Mutating a nanobody against a redox disulfide domain protein

The target is the hybrid cluster protein-associated redox disulfide domain-containing protein from the Terrabacteria group.

Target sequence: MEKKVTQDMIIADIIAQNPLAVDALMECGMGCITCPASQGESLAEASQVHGLDPEDVEAYVNRYLELVQP

Starting nanobody, numbered sequentially rather than by an antibody scheme: DVQLVESGGGLVQPGGSLRLSCAASGRTSSIFLMGWFRQAPGKEREFIGAIAARSGKIYYALSEKGRFTISRDNSKNTLYLQMNSLRPEDTAVYYCAAIVFDPHSPDPVFDYWGQGTLVTVSS

Co-folded model of the target and the binder:
Amino acid sequence: MEKKVTQDMIIADIIAQNPLAVDALMECGMGCITCPASQGESLAEASQVHGLDPEDVEAYVNRYLELVQP
Amino acid sequence: DVQLVESGGGLVQPGGSLRLSCAASGRTSSIFLMGWFRQAPGKEREFIGAIAARSGKIYYALSEKGRFTISRDNSKNTLYLQMNSLRPEDTAVYYCAAIVFDPHSPDPVFDYWGQGTLVTVSS
């Protein structure tokens, strides 16, 4: 199984490679993902700031993308 | 747990219309995405479209040509699929699915699927 997004990826890179990931992240409450300060963070770092387990966020985002962008 | 129940399937003539419903119950506040799929005999399951639970943003499969419309009721617990200009190739079992994200669960990311409702388009 190949993941499109991993928790170690930088937010800016995730958005550039998978623009629909922004929708998924905003849906689970990470609404500041588009801020300049967030662009240099890894997904893991951003998840922890929001009180979310990075592994769970990674699984969620990949499932979201798989559904809407098969 | 989340339960999904589809309804509204049946026999319809080509060119006709049909509206499918998917009623969600249980831990519906944990649903992040709901969608419609279909599977024709001998074929792989095909994505039709989905709606994001909080934003209400609607996604349609790239192959979708505008004959099908996704909507939901005011409670946000019932998802609809309006199908117009039906053709024999639309004959399939139609499934509702939901992605749940619950960070307090031992398995926090999970898919729930309905049992399916059969749509037959035939003269």

All structures and mutation effects here are computed predictions, not measurements.

1. Is mutating the binder's alanine 53 to tyrosine and aspartate 111 to tryptophan an improvement or a regression over the start? A large predicted regression. Ala53 only grazes target Glu27, while Asp111 in CDR3 forms a salt bridge with target Arg63. The design has no reliable pose, and either the lost charge or the added bulk could be responsible.

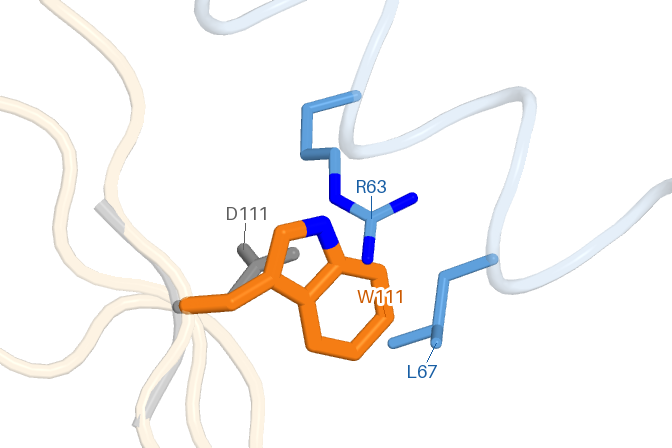
Aspartate 111 to tryptophan, overlaid on the earlier pose near target Arg63 and Leu67, with the old side chain gray, the new orange and the target's residues blue. Dashes in these pictures mark polar contacts in a single prediction; the description keeps to bonds found in a majority of the models.

2. Should mutating arginine 54 to isoleucine and proline 108 to asparagine keep, gain or lose binding? It is predicted to lose binding. Arg54 in CDR2 hydrogen-bonds to target Glu27, and Pro108 in CDR3 rests against target Asp56. Both contacts may suffer, but the new pose is too uncertain to tell.

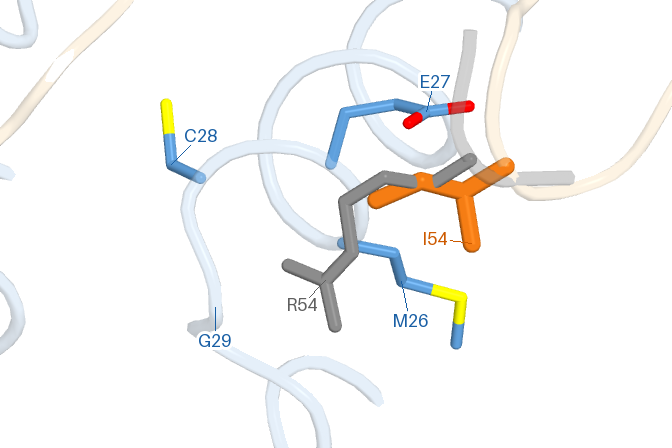
Arginine 54 to isoleucine, beside target Met26, Glu27 and Cys28.

3. Is changing leucine 33 to aspartate and arginine 54 to histidine harmful or helpful? Harmful, by prediction. Leu33 in CDR1 lies against target Tyr64, Leu67 and Val68. No dependable pose emerges, but burying a charge on that hydrophobic patch is plausibly costly, and losing Arg54 may contribute.

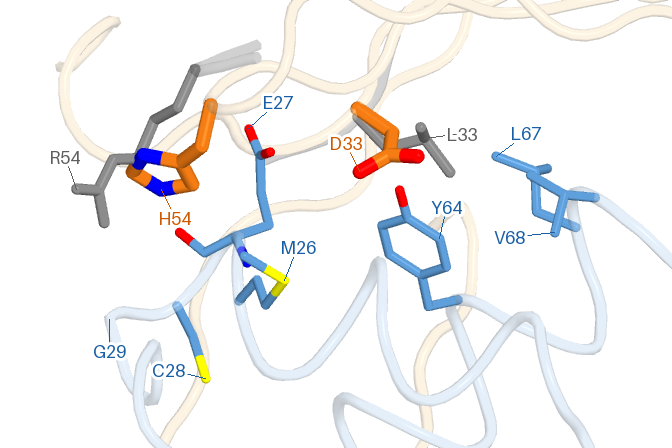
Leucine 33 to aspartate and arginine 54 to histidine, overlaid on the earlier pose near target Glu27, Tyr64 and Leu67.

4. Would I regret mutating alanine 53 to serine and phenylalanine 110 to lysine? No, predicted binding improves, and this design replaces the start as the incumbent, the best so far. Ser53 in CDR2 gains a backbone hydrogen bond to target Glu27. Position 110 makes no lasting target contact before or after, though either mutation could supply the benefit.

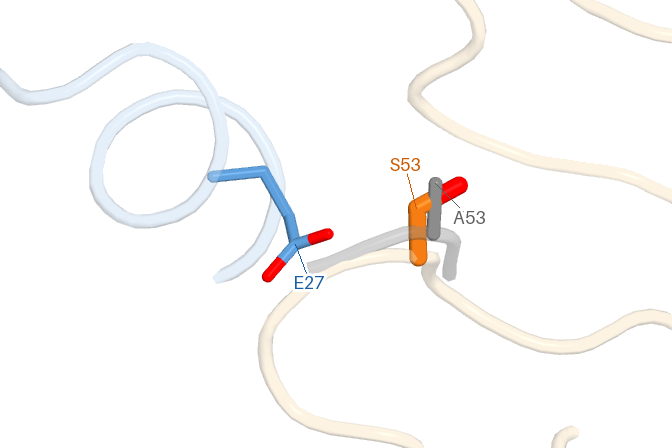
Alanine 53 to serine, beside target Glu27.

5. Does changing leucine 33 to tryptophan and proline 108 to histidine leave affinity intact? No, predicted affinity drops. Trp33 keeps leucine's partners, His108 hydrogen-bonds to target Asp56, and binder Trp113 reaches target Leu67. However, framework Phe47 leaves target Leu67 and Pro70, and binder Ser55 loses its backbone bond to target Glu27, suggesting that the larger rings shift the binder.

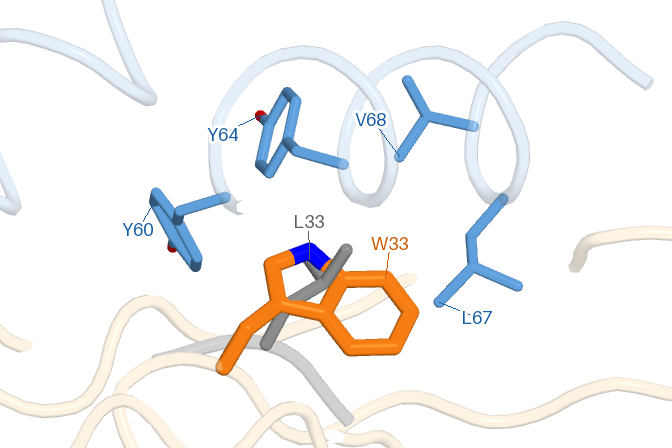
Leucine 33 to tryptophan, among target Tyr60, Tyr64, Leu67 and Val68.

6. Compared with the incumbent, does mutating serine 55 to glycine and phenylalanine 101 to proline improve binding? No, modelled binding declines sharply. Ser55 hydrogen-bonds to target Glu27, and Phe101 in CDR3 nestles among target Cys28, Asp56, Val57 and Tyr60. Removing both hydroxyl and ring may explain why the design finds no convincing placement.

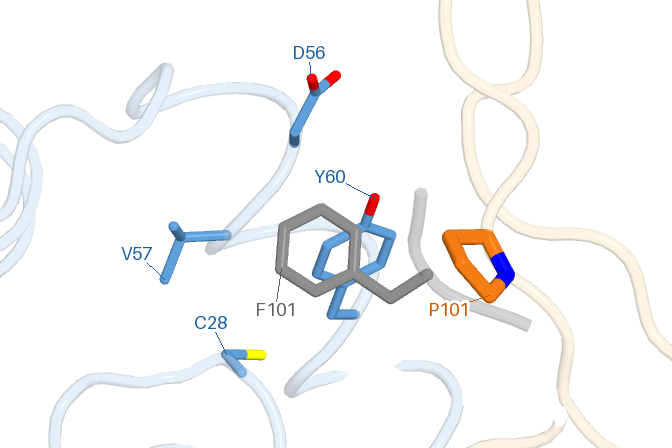
Phenylalanine 101 to proline, among target Cys28, Asp56, Val57 and Tyr60.

7. Is leucine 33 to arginine with serine 55 to lysine an improvement or a regression? A large computed regression. The pose is unresolved, but arginine probably suits the hydrophobic patch around target Leu67 poorly, and lysine may be too long to reproduce serine's close bonding to target Glu27.

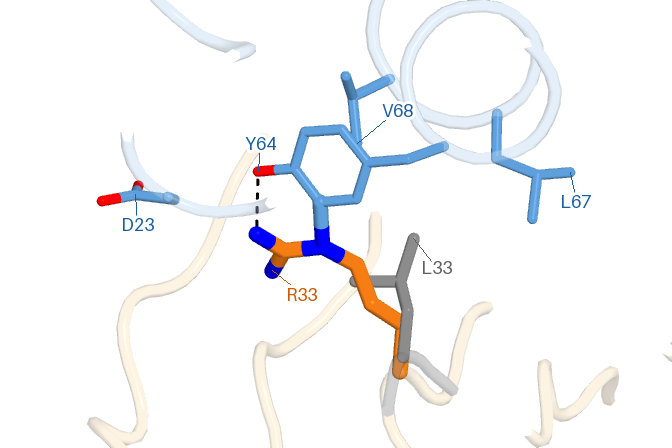
Leucine 33 to arginine, near target Asp23, Tyr64, Leu67 and Val68.

8. Will serine 55 to glutamate with phenylalanine 101 to leucine keep, gain or lose binding? It is expected to lose a great deal. Without a trustworthy pose, chemistry offers only guesses: Glu55 could repel target Glu27, and Leu101 could underfill the ring's space beside target Tyr60.

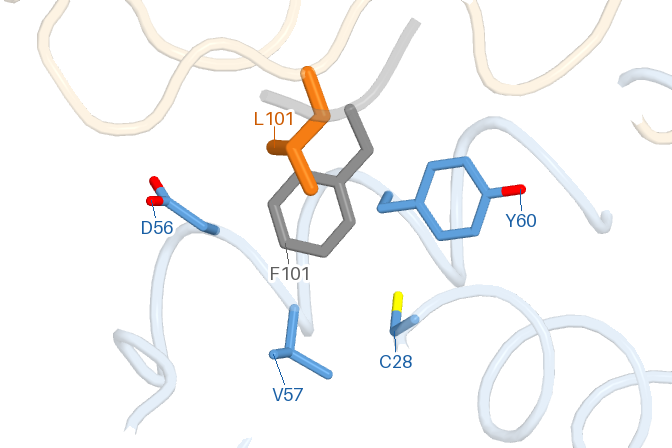
Phenylalanine 101 to leucine, among target Cys28, Asp56, Val57 and Tyr60.

9. Is mutating isoleucine 58 to threonine and aspartate 111 to glutamate harmful or helpful? Helpful, in the prediction, and both mutations carry forward. Glu111 keeps the salt bridge to target Arg63, though not aspartate's packing against it. Position 58 in CDR2 has no persistent target contact either way, so the contacts leave this gain unexplained.

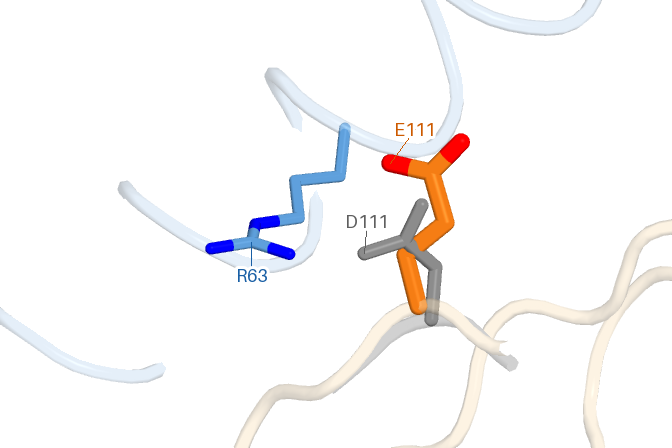
Aspartate 111 to glutamate, beside target Arg63.

10. Would I regret ordering arginine 54 to asparagine with valine 109 to methionine? Probably; predicted binding gets much worse. Asn54 adds hydrogen bonds to target Glu27. In CDR3, Val109 fits against target Asp56, Ala59, Tyr60 and Arg63, whereas Met109 retains only Tyr60 and Arg63. Poorer packing along this helix may outweigh the new bonds.

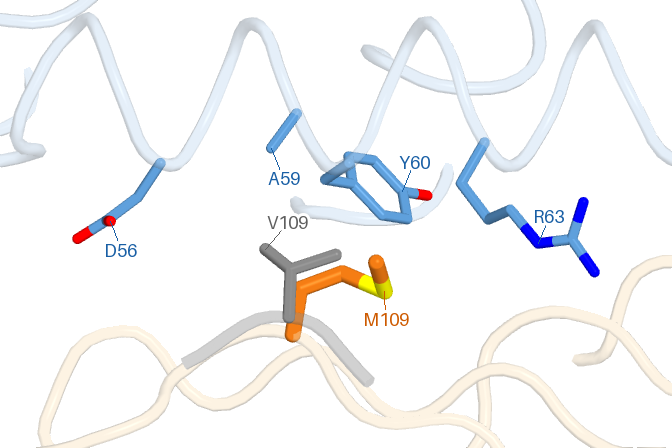
Valine 109 to methionine, against target Asp56, Ala59, Tyr60 and Arg63.

11. Does mutating isoleucine 99 to phenylalanine leave affinity unchanged? No, predicted affinity increases, making this the incumbent. Ile99 in CDR3 touches target Tyr60, Arg63 and Leu67, while Phe99 touches only Leu67. Binder Phe32 trades target Glu27 and Cys28 for Tyr64, binder Arg54 gains a bond to target Glu27's backbone, and binder Leu33 releases target Val68. The ring may help by resettling its neighbours.

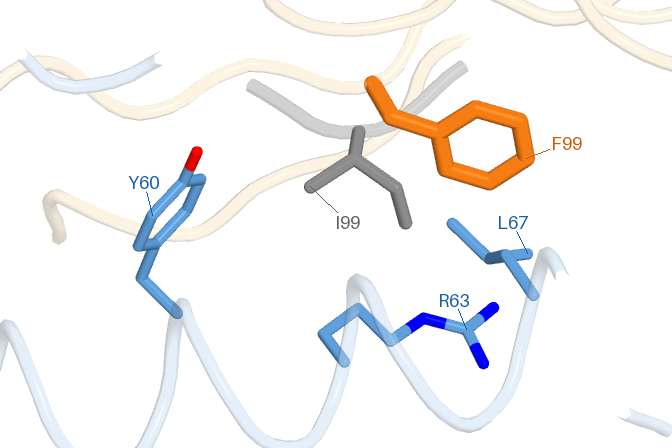
Isoleucine 99 to phenylalanine, near target Tyr60, Arg63 and Leu67.

12. Is leucine 33 to phenylalanine with lysine 57 to tyrosine an improvement or a regression? A large regression, as modelled. Leu33 contacts target Tyr64 and Leu67, and Lys57 in CDR2 forms a salt bridge with target Asp23. The design cannot be placed reliably, perhaps because tyrosine lacks the charge or phenylalanine crowds the patch.

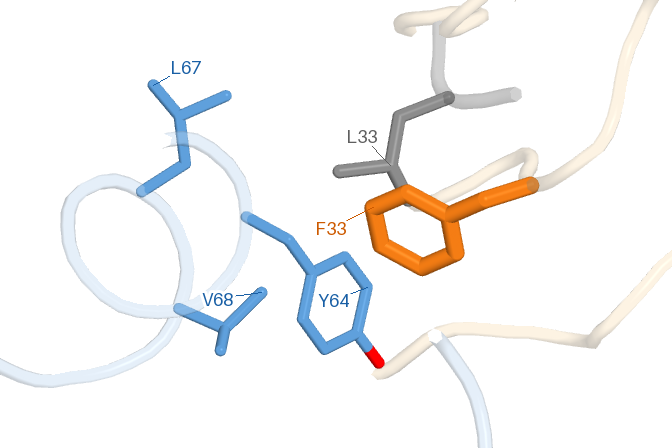
Leucine 33 to phenylalanine, near target Tyr64, Leu67 and Val68.

13. Should serine 53 to alanine with proline 108 to alanine keep, gain or lose binding? It is predicted to keep about the same binding, so the incumbent stays. Ala53 retains the backbone bond to target Glu27, and Ala108 still meets target Asp56. Neither the hydroxyl nor the proline ring appears essential here.

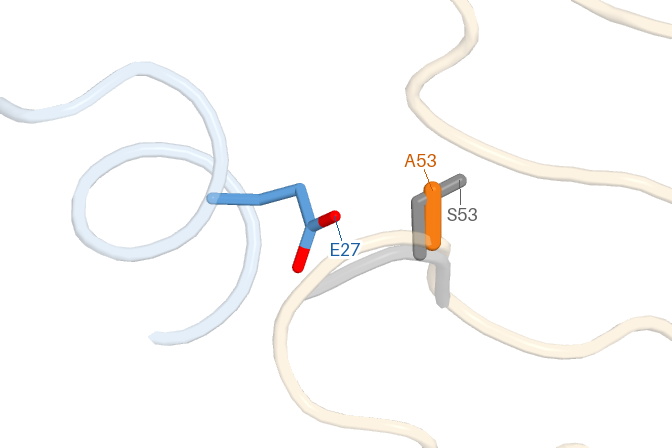
Serine 53 to alanine, beside target Glu27.

14. Is changing phenylalanine 32 to tyrosine and glutamate 111 to aspartate harmful or helpful? Helpful, as computed, and this becomes the incumbent. Tyr32 in CDR1 stays against target Tyr60 and Tyr64 but leaves Leu67, while Asp111 preserves the salt bridge to target Arg63. No new contact explains the gain, and neither mutation can be credited alone.

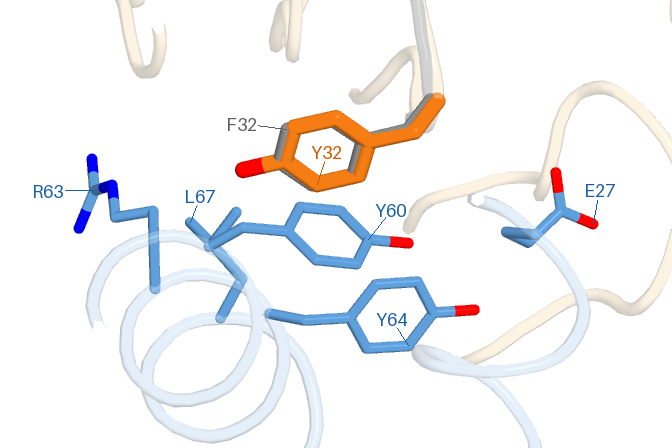
Phenylalanine 32 to tyrosine, near target Tyr60, Tyr64 and Leu67.

15. Would I regret leucine 33 to phenylalanine with proline 108 to glutamate? Probably; modelled binding gets far worse. Phe33 keeps leucine's contacts and adds target Val68, but Glu108 puts a negative charge beside target Asp56, where proline is neutral. Repulsion is a plausible cause, although bulk at 33 may also count.

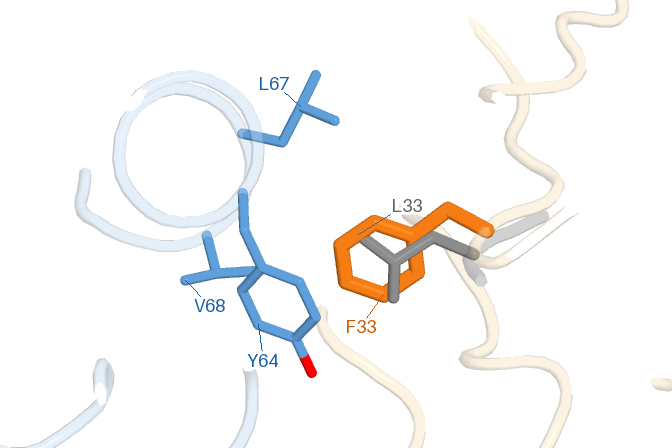
Leucine 33 to phenylalanine, against target Tyr64, Leu67 and Val68.

16. Does mutating tyrosine 59 to glutamate leave affinity intact? No, computed affinity drops. Tyr59 in CDR2 hydrogen-bonds to target Asp23 and Tyr64 and leans on Tyr64 and Val68. Glu59 keeps only the Val68 contact and probably repels Asp23, turning a partner into an obstacle.

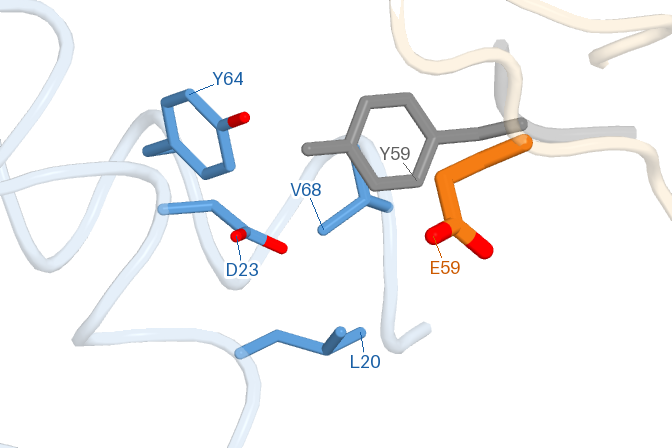
Tyrosine 59 to glutamate, among target Leu20, Asp23, Tyr64 and Val68.

17. Does tyrosine 32 to leucine improve on the incumbent? No, predicted binding declines steeply. Leu32 keeps target Tyr60 but exchanges Tyr64 for Glu27 and Cys28, while framework Phe47 picks up target Pro70. With phenylalanine and tyrosine both serving in incumbents, this site seems to prefer a broad aromatic face.

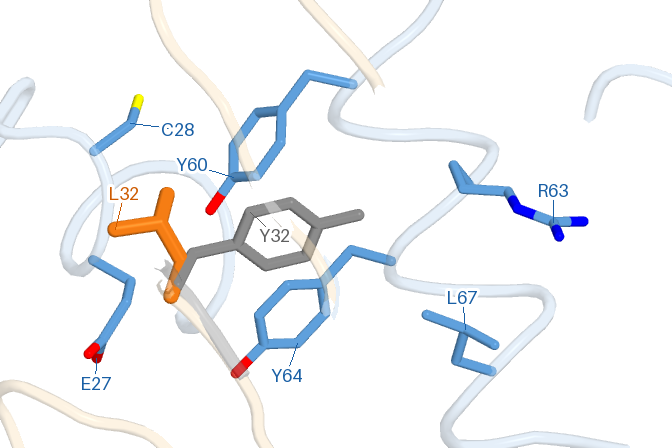
Tyrosine 32 to leucine, near target Glu27, Cys28, Tyr60 and Tyr64.

18. Is alanine 52 to glutamate an improvement or a regression? A predicted regression. Ala52 in CDR2 sits against target Glu27. Glu52 adds packing and a hydrogen bond with target Tyr64, but brings its charge near target Asp23 and Glu27. Binder Tyr59 also loses its bond to Asp23 and its packing against Tyr64, suggesting both repulsion and crowding.

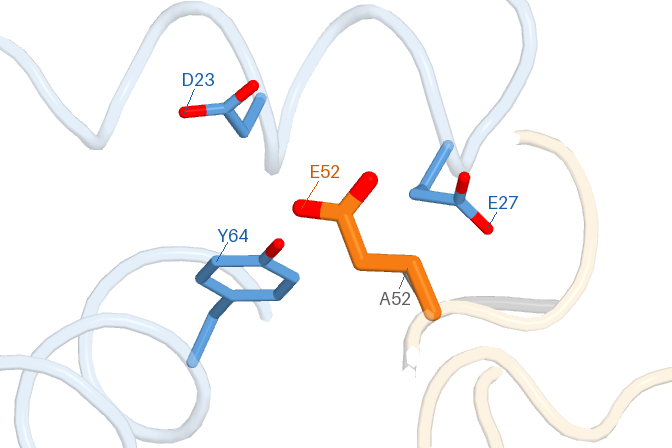
Alanine 52 to glutamate, near target Asp23, Glu27 and Tyr64.

19. Will phenylalanine 101 to proline, on its own, keep, gain or lose binding? It is expected to lose heavily. Pro101 holds target Tyr60 but gives up Cys28, Asp56 and Val57. Binder Pro103, Pro108 and Val109 lose target Leu52, Asp56 and Ala59 respectively. New contacts from binder Tyr32 do not compensate, suggesting that the Phe101 ring anchors much of CDR3.

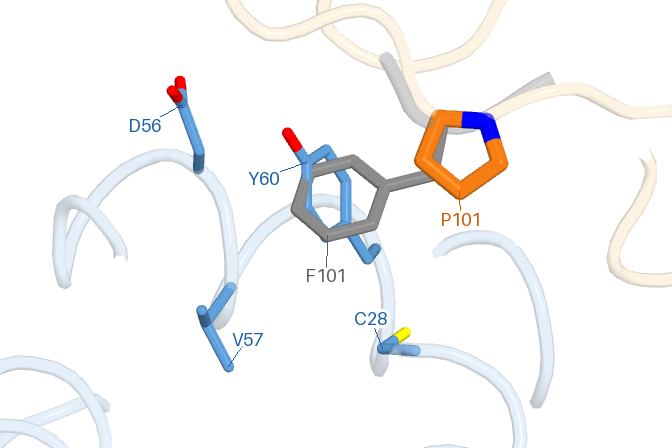
Phenylalanine 101 to proline, among target Cys28, Asp56, Val57 and Tyr60.

Design 14 is the best overall, with far better predicted binding than the start and a confidently modelled interface. It differs from the start by Tyr32, Ser53, Thr58, Phe99 and Lys110.

Final sequence: DVQLVESGGGLVQPGGSLRLSCAASGRTSSIYLMGWFRQAPGKEREFIGAIASRSGKTYYALSEKGRFTISRDNSKNTLYLQMNSLRPEDTAVYYCAAFVFDPHSPDPVKDYWGQGTLVTVSS

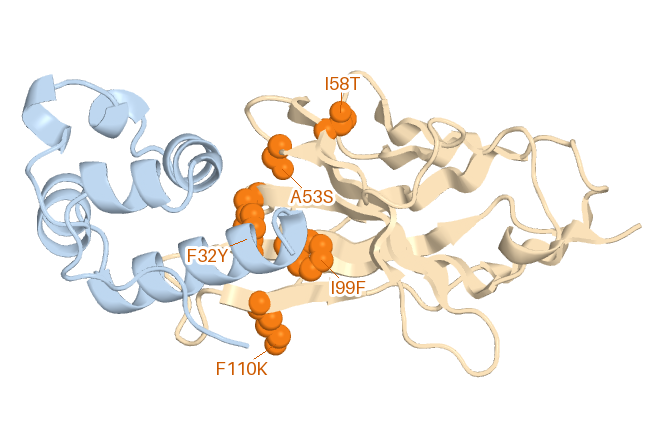
The final complex, with the target pale blue, the binder pale orange and side chains that differ from the start as orange spheres.

The predictions favor a binder that covers the target's helical face from Asp56 to Val68 with aromatic and compact hydrophobic side chains. Single mutations support an aromatic at binder position 32, tyrosine at 59, and phenylalanine at 99 and 101. Leu33 and Val109 also look worth keeping, though their replacements always come with another mutation.

Around that core, the predictions favor Lys57 opposite target Asp23, either acid at 111 opposite target Arg63, and small residues at 52, 53 and 55 that join Arg54 around target Glu27. Much of this also rests on paired mutations. They disfavor acids at binder positions 52 and 59, and probably at 55 and 108, all of which face target acids. They also suggest avoiding charge or extra bulk at 33, and strongly disfavor losing the aromatic ring at 32 or 101.